The target is D,D-heptose 1,7-bisphosphate phosphatase from Thorsellia.

Target sequence: MKPAIFLDRDGTLNLDKGYVHKIDDFKFFDGVIDSLKKLQEMDYLLVLVTNQSGIARGLFSESDFIQLTEWMDWSLADRGVNLDGIYYCPHHKDSLIDEYCLSCDCRKPKPGMLLDAAAELEIDLSKSIMVGDKIDDLVAAFEAGINDRYLIQWEEQKNYNRLHEVKTPKLESYEKIVTAHITSLDELIKLIK

Starting minibinder: MRRRPPIIIIGSNPENRGRRLERQSDGSLFLLERDDRDRDDFRSRRRPIDEDEFDRLFRELRR

Here is the predicted structure of the unmutated complex.
């Protein structure tokens, strides 16, 4: 079994503009692809785990999400980064769309996507790492038995939020949940060497 | 049987250039293929596959 770096998408790999579903709205954080390449070279599996409740809310279709995700994956591959899996949750218990109206086990902070990835990809969760920009990401990781859990807040995201009058969530430190706060994936690399 | 989670991309094996697997939320299974001669690489060709082929390819295409 191999360790993995589990990653959220919005706010972790790309600028979170809210319900990002179009290629034209997707922007990788500066330097994130180079950092992913370094993590890949350290023999971590790279697994993306993302809540996509915009599908359940009817703000974009599952096909829209899949099309964007195919573009994102090929963009990474062309730069030498090959993700080992992309897990997503399209559900919400309050959805008005029947196929997405589900109280599932996969929506973070529930650990379902992490547990399923570990079973399918033969991941050693205890030696794995979670990186996310929301506490729910780290709670999911805690429940899954992932010991190293990093809360990321890119300066680029803080700048976007300030310029667009979007409230930046208060950075909270839960000693049981958060291993450390970081401002980039390069900072993570320096910490785990 | 419990439904497998949605997953789009399994492609870390170096021999999988241009191929990915996809499982949508309704349980639909596809092989995604991108021709290296493809202009712009906006989209992969999507071919429906069954569960046996998905399971076989999943083992082949992962590292």
């Amino acid at each position: 079994m191999k360790p993995a770096i589990f990653l959220d998408r919005d706010g972790t790999l790309n600028l979170d503009k809210g319900y990002v579903h179009k290629i034209d709205d997707f922007k990788f954080f500066d330097g994130v692809i180079d950092s992913l390449k370094k993590l890949q070279e350290m023999d971590y599996l790279l697994v993306l785990v993302t809540n996509q409740s915009g599908i359940a809310r009817g703000l974009f279709s599952e096909s829209d999400f899949i099309q964007l995700t195919e573009w994102m994956d090929w963009s990474l591959a062309d730069r030498g980064v090959n993700l080992d899996g992309i897990y997503y949750c399209p559900h919400h218990k309050d959805s008005l769309i029947d196929e997405y109206c589900l109280s599932c086990d996969c929506r973070k902070p529930k650990p379902g996507m992490l547990l399923d990835a570990a079973a399918e990809l033969e991941i050693d969760l205890s030696k794995s790492i979670m990186v996310g920009d929301k506490i729910d990401d780290l709670v999911a990781a805690f429940e899954a038995g992932i010991n190293d859990r990093y809360l990321i807040q890119w300066e680029e995201q803080k700048n976007y939020n300030r310029l667009h009058e979007v409230k930046t969530p208060k950075l909270e430190s839960y000693e049981k949940i958060v291993t450390a706060h970081i401002t980039s994936l390069d900072e993570l690399i320096k910490l785990i060497k | 049987m419990r439904r497998r989670p949605p997953i789009i991309i399994i492609g870390s094996n170096p021999e999988n250039r241009g191929r990915r697997l996809e499982r949508q939320s309704d349980g639909s299974l596809f092989l995604l293929e991108r021709d290296d001669r493809d202009r712009d690489d906006f989209r992969s060709r999507r071919r429906p596959i069954d569960e046996d082929e998905f399971d076989r390819l999943f083992r082949e295409l992962r590292r």

Nothing here has been tested at the bench: the structures and all effects on binding are computed predictions.

The first round makes three mutations in the binder: Pro5Thr, Pro6Val and Arg20Phe. Loop residue Pro5 rests on the target's Tyr87 and Asp116, and Pro6 on its Tyr88, while Arg20, in the second strand, forms a salt bridge with target Asp73 and lies against Trp74. Against the starting design, our first incumbent, the variant is predicted to lose heavily on affinity. It finds no reliable pose, so any blame placed on a floppier loop or the missing charge is guesswork.

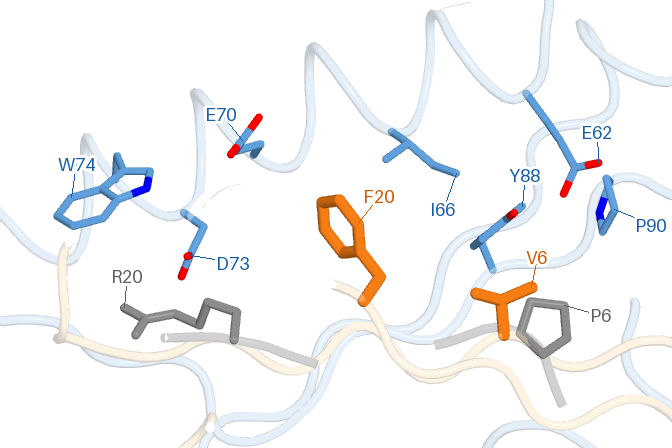
Pro6Val and Arg20Phe near target Asp73, Trp74 and Tyr88, with old side chains gray, new ones orange and target residues blue. The close-ups each come from a single predicted structure, whose polar contacts are dashed; only those that persist from model to model count as bonds in the text.

Round two tries Arg4Ser, Arg19Tyr and Arg34Met. The binder's Arg4 and Arg19 only graze the target, but Arg34, in the third strand, covers target Trp74 and pairs with Asp78. These mutations probably leave the binder holding on less tightly. Met34 still reaches Trp74 but cannot form the salt bridge, and binder Ser12 and Ser44 lose their hydrogen bonds. The cost may lie in these missing polar contacts.

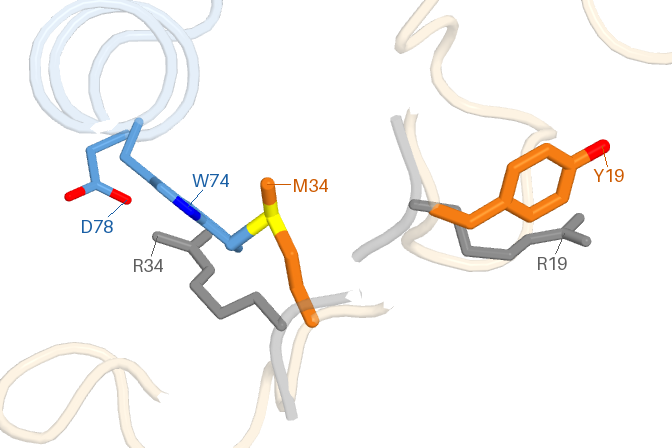
Arg34Met and Arg19Tyr beside target Trp74 and Asp78.

Next come Gln24His, Leu32Met and Ser44Ala, at strand positions that touch the target's Ile66, Glu70 and Trp74, respectively. The predicted change in binding is essentially nil, and the incumbent stays. His24 keeps the Ile66 contact, Met32 extends to Trp74, and Ala44 gives up serine's hydrogen bond. Small gains and losses may be cancelling.

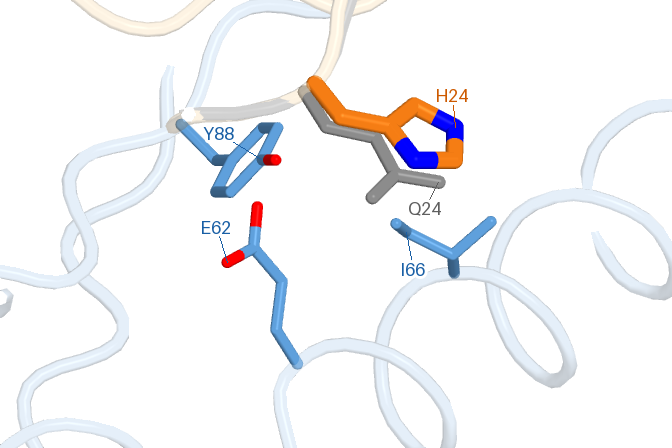
Gln24His with target Glu62, Ile66 and Tyr88.

Round four combines Pro6Ala, Ile8Trp and Phe42His. The binder's Pro6 leans on target Tyr88, and Ile8, in the first strand, pairs its backbone with target Ile86 while nestling among Phe65, Ile66, Thr69 and Tyr88. Loop residue Phe42 has no lasting partner. The trio improves predicted binding and becomes the incumbent. Ala6 and Trp8 now both meet target Tyr87, Trp8 through a hydrogen bond, and His42 settles against Trp71, Trp74 and Ser75, hydrogen bonding to the serine. Putting an idle position to work plausibly helps, though the credit cannot be divided.

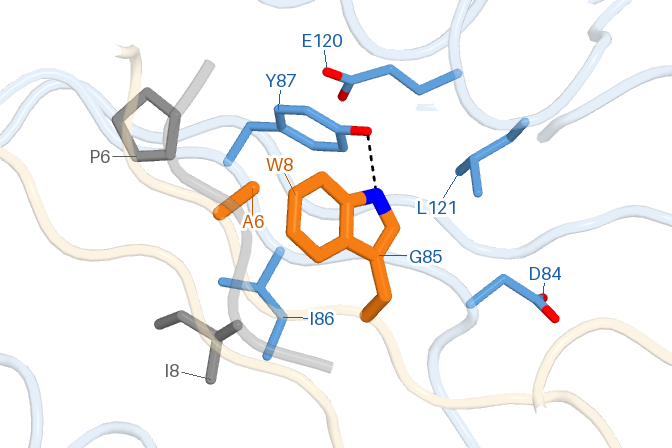
Ile8Trp and Pro6Ala near target Ile86, Tyr87 and Leu121, with the old binder laid onto the new pose.

Round five brings Arg2His, Arg4His and Arg20Ile. The binder's Arg2 skims target Leu102, while Arg4 and Arg20 form salt bridges with Asp116 and Asp73. Against the incumbent, this variant loses on predicted affinity. His4 manages a hydrogen bond to Asp116, but Ile20 hardly reaches the target, and binder His42 slips off both tryptophans. Removing positive charge opposite aspartates is a likely cause.

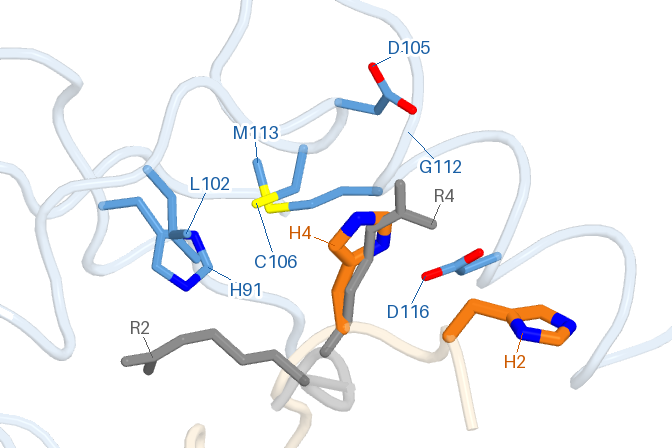
Arg4His and Arg2His near target Leu102, Cys106 and Asp116.

Round six pairs Ala6Tyr with Arg62Glu. The binder's Ala6 touches target Tyr87, and Arg62, on the binder's helix, lies against Leu121. The pair probably leaves the binder less tightly bound. Tyr6 makes a backbone hydrogen bond with target Tyr88, but Glu62 all but leaves Leu121. That leucine is flanked by Glu120 and Glu122, which may repel a new negative charge.

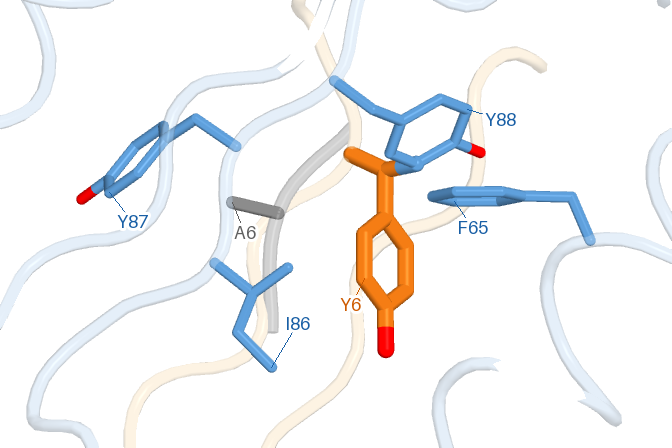
Ala6Tyr beside target Ile86, Tyr87 and Tyr88.

Round seven tests Ala6Ser and Ser25Thr. Ala6 still sits on target Tyr87, and loop residue Ser25 hydrogen bonds to target Glu62 through both backbone and side chain. The computed effect is a decrease in binding. Thr25 keeps those bonds and adds one to Tyr88, whereas Ser6 only brushes the target. Lost packing at position 6 may outweigh the extra bond.

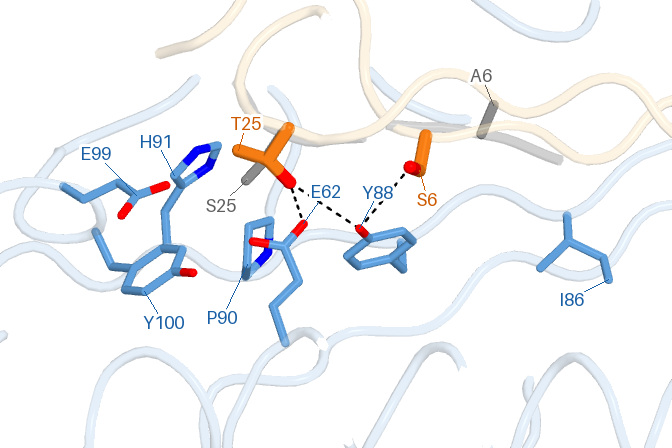
Ser25Thr and Ala6Ser near target Glu62, Ile86 and Tyr88.

Round eight makes Trp8Phe and Arg62Lys, replacing the binder residues that hydrogen bond to target Tyr87 and lean on Leu121. The mutations have no appreciable effect on predicted binding, so the incumbent remains. Phe8 lies against Tyr87 and Leu121, and Lys62 finds a salt bridge with target Glu122. Keeping a ring at one site and a positive charge at the other seems to be enough here.

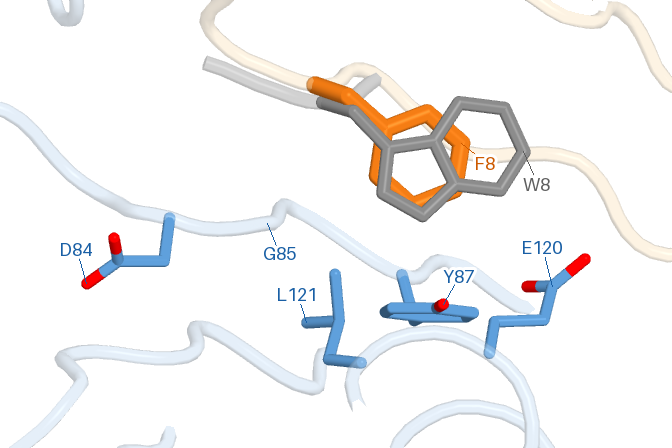
Trp8Phe near target Tyr87, Glu120 and Leu121.

Round nine introduces Arg2Ile, Arg23Asp and Ser25Asp. The binder's Arg2 is barely engaged, but Arg23 pairs with target Glu120, and Ser25 bonds to Glu62. Against the incumbent, the variant is predicted to lose by a wide margin. No dependable pose emerges. Both aspartates replace partners of target glutamates, making charge repulsion the natural suspect.

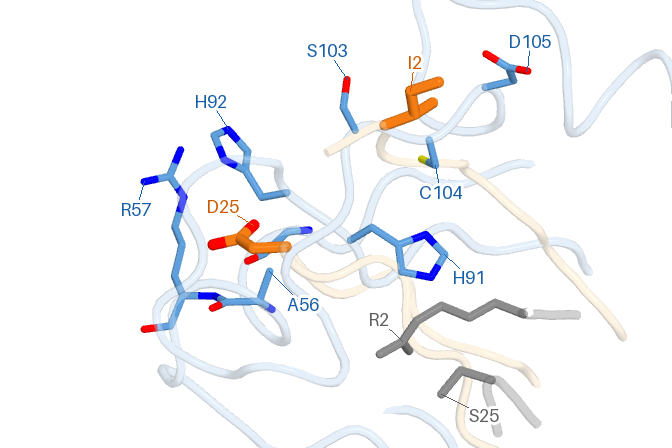
Ser25Asp and Arg2Ile in the variant laid onto the incumbent's pose, with target residues including Arg57, His91 and Asp105.

Round ten changes the first strand with Ile7Ala and Ile10Ala. The binder's Ile7 shares a backbone hydrogen bond with target Ile86, while Ile10 makes no sustained contact. The mutations probably leave the binder gripping more tightly, and both are carried forward. Ala7 now touches target Tyr87, the backbones of Ala6 and Ala10 bond to target Tyr88 and Asp84, and Trp8 reaches Ile66. Trimming the side chains may let the binder's strand line up more fully along the target's.

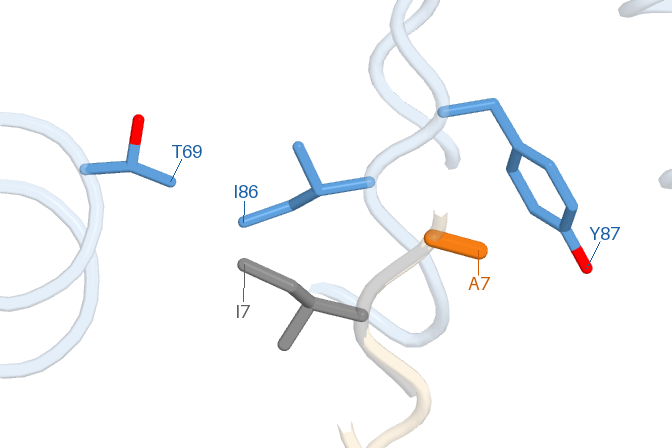
Ile7Ala with target Thr69, Ile86 and Tyr87.

Round eleven tries Ala6Arg, Arg20Tyr and Arg43Glu. The binder's Ala6 lies along target Tyr88, Arg20 holds Asp73 and Trp74, and Arg43 grazes the helix around Glu70. The predicted change is a steep drop in binding. Arg6 gains salt bridges with target Glu62 and Glu99, but the pose shifts, Tyr20 offers Asp73 a hydrogen bond in place of a charge pair, and binder Arg34 loses Asp78. New salt bridges apparently cannot make up for disturbing the rest of the interface.

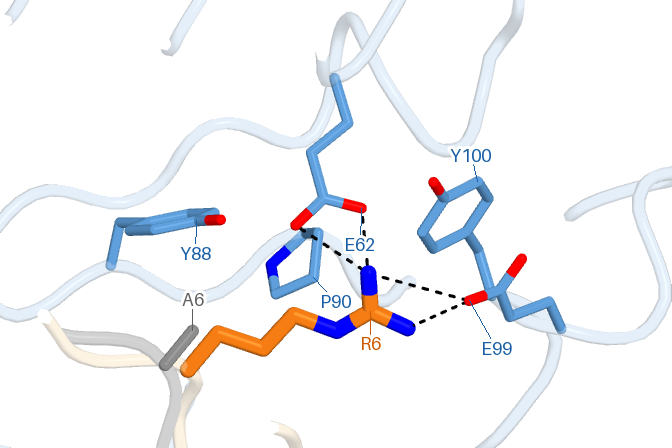
Ala6Arg near target Glu62, Tyr88 and Glu99.

Round twelve combines Pro5Val, Glu22Leu and Pro48Glu. The binder's Pro5 sits on target Tyr87 and Asp116, Glu22 just reaches Ile66, and Pro48 has no steady partner. The set strengthens predicted binding and takes over as incumbent. Val5 adds contacts with target Cys106 and Met113, plus a backbone hydrogen bond to Asp116, which suits a residue that has the amide hydrogen proline lacks. Leu22 gives target Ile66 a nonpolar neighbor, and Trp8 gains a hydrogen bond to Asp73. Any of these could contribute, while Glu48 stays out of contact.

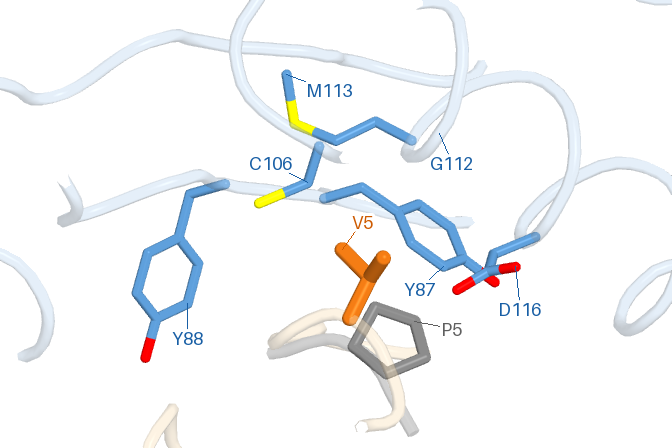
Pro5Val among target Tyr87, Cys106, Met113 and Asp116.

Round thirteen restores three starting residues with Ala6Pro, Trp8Ile and Ala10Ile. All three positions pair with the target's backbone, and Trp8 also spreads across target Ile66, Thr69, Glu70 and Asp73. Against the incumbent, the variant roughly ties on predicted affinity and is not adopted. The backbone bonds all survive. Ile8 covers much less surface, but Pro6 reaches target Pro90 and Ile10 stretches from Leu83 to Ile86, perhaps compensating.

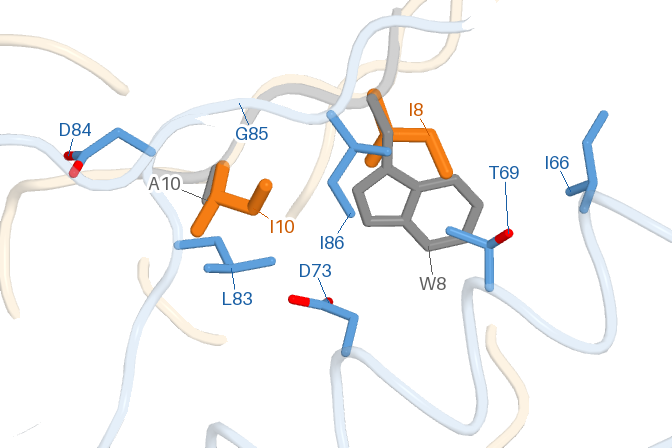
Trp8Ile and Ala10Ile near target Thr69, Asp84 and Ile86.

Round fourteen makes Ile9Leu and Arg20Lys. The binder's Ile9 rests on target Glu120, and Arg20 still engages Asp73 and Trp74. The result is probably a binder that holds less tightly. Leu9 adds a contact with target Tyr87, and Lys20 keeps the salt bridge but loses Trp74. Binder Arg62 also loses a salt bridge with Asp84. Arginine's flat tip lies well against aromatic rings, so charge alone may not suffice at position 20.

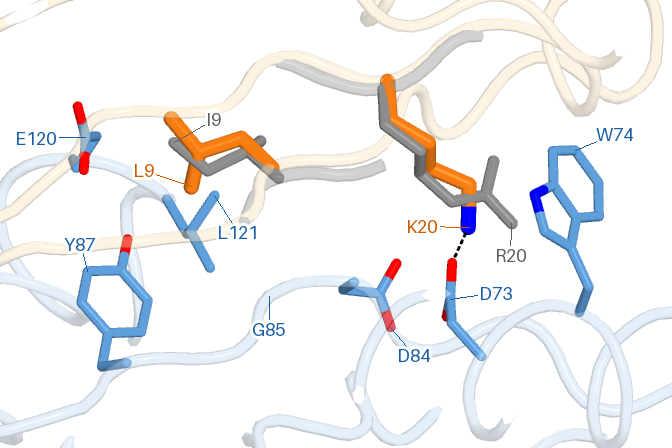
Ile9Leu and Arg20Lys near target Asp73, Trp74, Tyr87 and Glu120.

Round fifteen tests Arg2Asn, Ala6Val and Trp8Phe. In this incumbent, Arg2 forms a salt bridge with target Asp116, Ala6 pairs with Tyr88, and Trp8 hydrogen bonds to Asp73. Computed binding goes down. Val6 keeps alanine's contacts, but Asn2 disengages, Phe8 has no ring nitrogen to offer Asp73, and binder Val5 loses its bond to Asp116. Phenylalanine was tolerated earlier, when position 8 faced other residues, so the loss could reflect its new surroundings or the loosened loop.

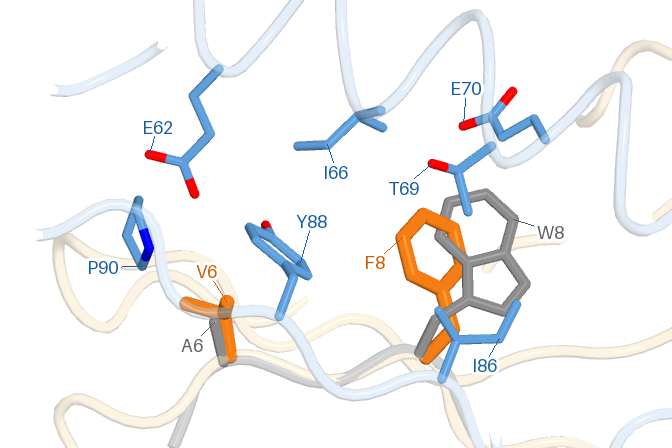
Trp8Phe and Ala6Val near target Ile66, Thr69, Ile86 and Tyr88.

Round sixteen applies Val5Lys, Trp8Tyr and Arg20Tyr. The binder's Val5 is tucked against target Tyr87, Cys106, Met113 and Asp116, while Trp8 and Arg20 both bond to Asp73. These mutations sharply weaken predicted binding. Lys5 touches only Asp116, Tyr8 loses the hydrogen bond and much of the packing, and Tyr20 scarcely meets the target. Eroding several anchors at once likely explains the size of the drop.

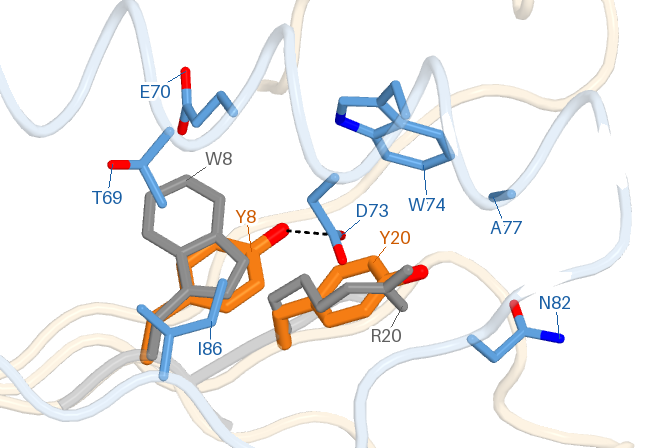
Trp8Tyr and Arg20Tyr near target Asp73, Trp74 and Ile86.

The best design overall is the one from round twelve, predicted to bind far better than the start and with a confidently modelled interface. It carries Pro5Val, Pro6Ala, Ile7Ala, Ile8Trp, Ile10Ala, Glu22Leu, Phe42His and Pro48Glu.

Final sequence: MRRRVAAWIAGSNPENRGRRLLRQSDGSLFLLERDDRDRDDHRSRRREIDEDEFDRLFRELRR

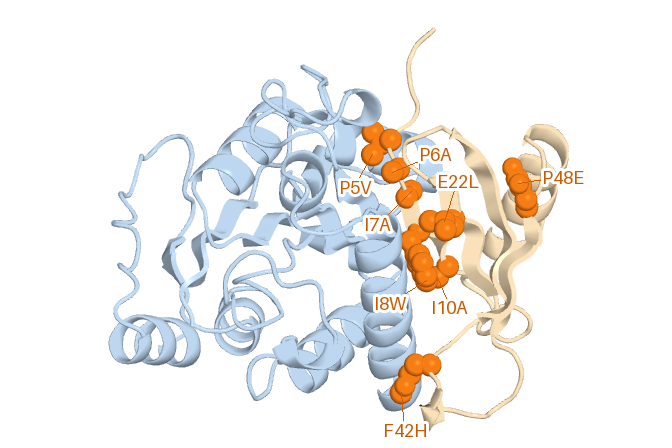
The final complex, with the target pale blue, the binder pale orange and side chains that differ from the start as orange spheres.

So what does this target want? The predictions favor a binder strand whose positions 6, 8 and 10 pair with the backbone of target Tyr88, Ile86 and Asp84. Alanines at 6, 7 and 10 accommodate that pairing, and tryptophan at 8 covers the adjoining helix while bonding to Asp73, although Pro6, Ile8 and Ile10 together do about as well. Nonpolar side chains suit binder position 5, beside target Tyr87 and Met113, and position 22, beside Ile66. Binder His42 fits against the target's tryptophans, and Ser25 supplies hydrogen bonds to its Glu62.

Around that strand, the predictions favor positive charge: binder arginines at 2, 4, 20, 23, 34 and 62 meet the target's Asp73, Asp78, Asp84, Asp116 and Glu120. Arg20 looks especially worth keeping, since every variant that replaces it fares worse, though always with other mutations alongside. The predictions argue against acidic residues at binder positions 23, 25 and 62, and against trading established salt bridges or snug packing for new contacts elsewhere.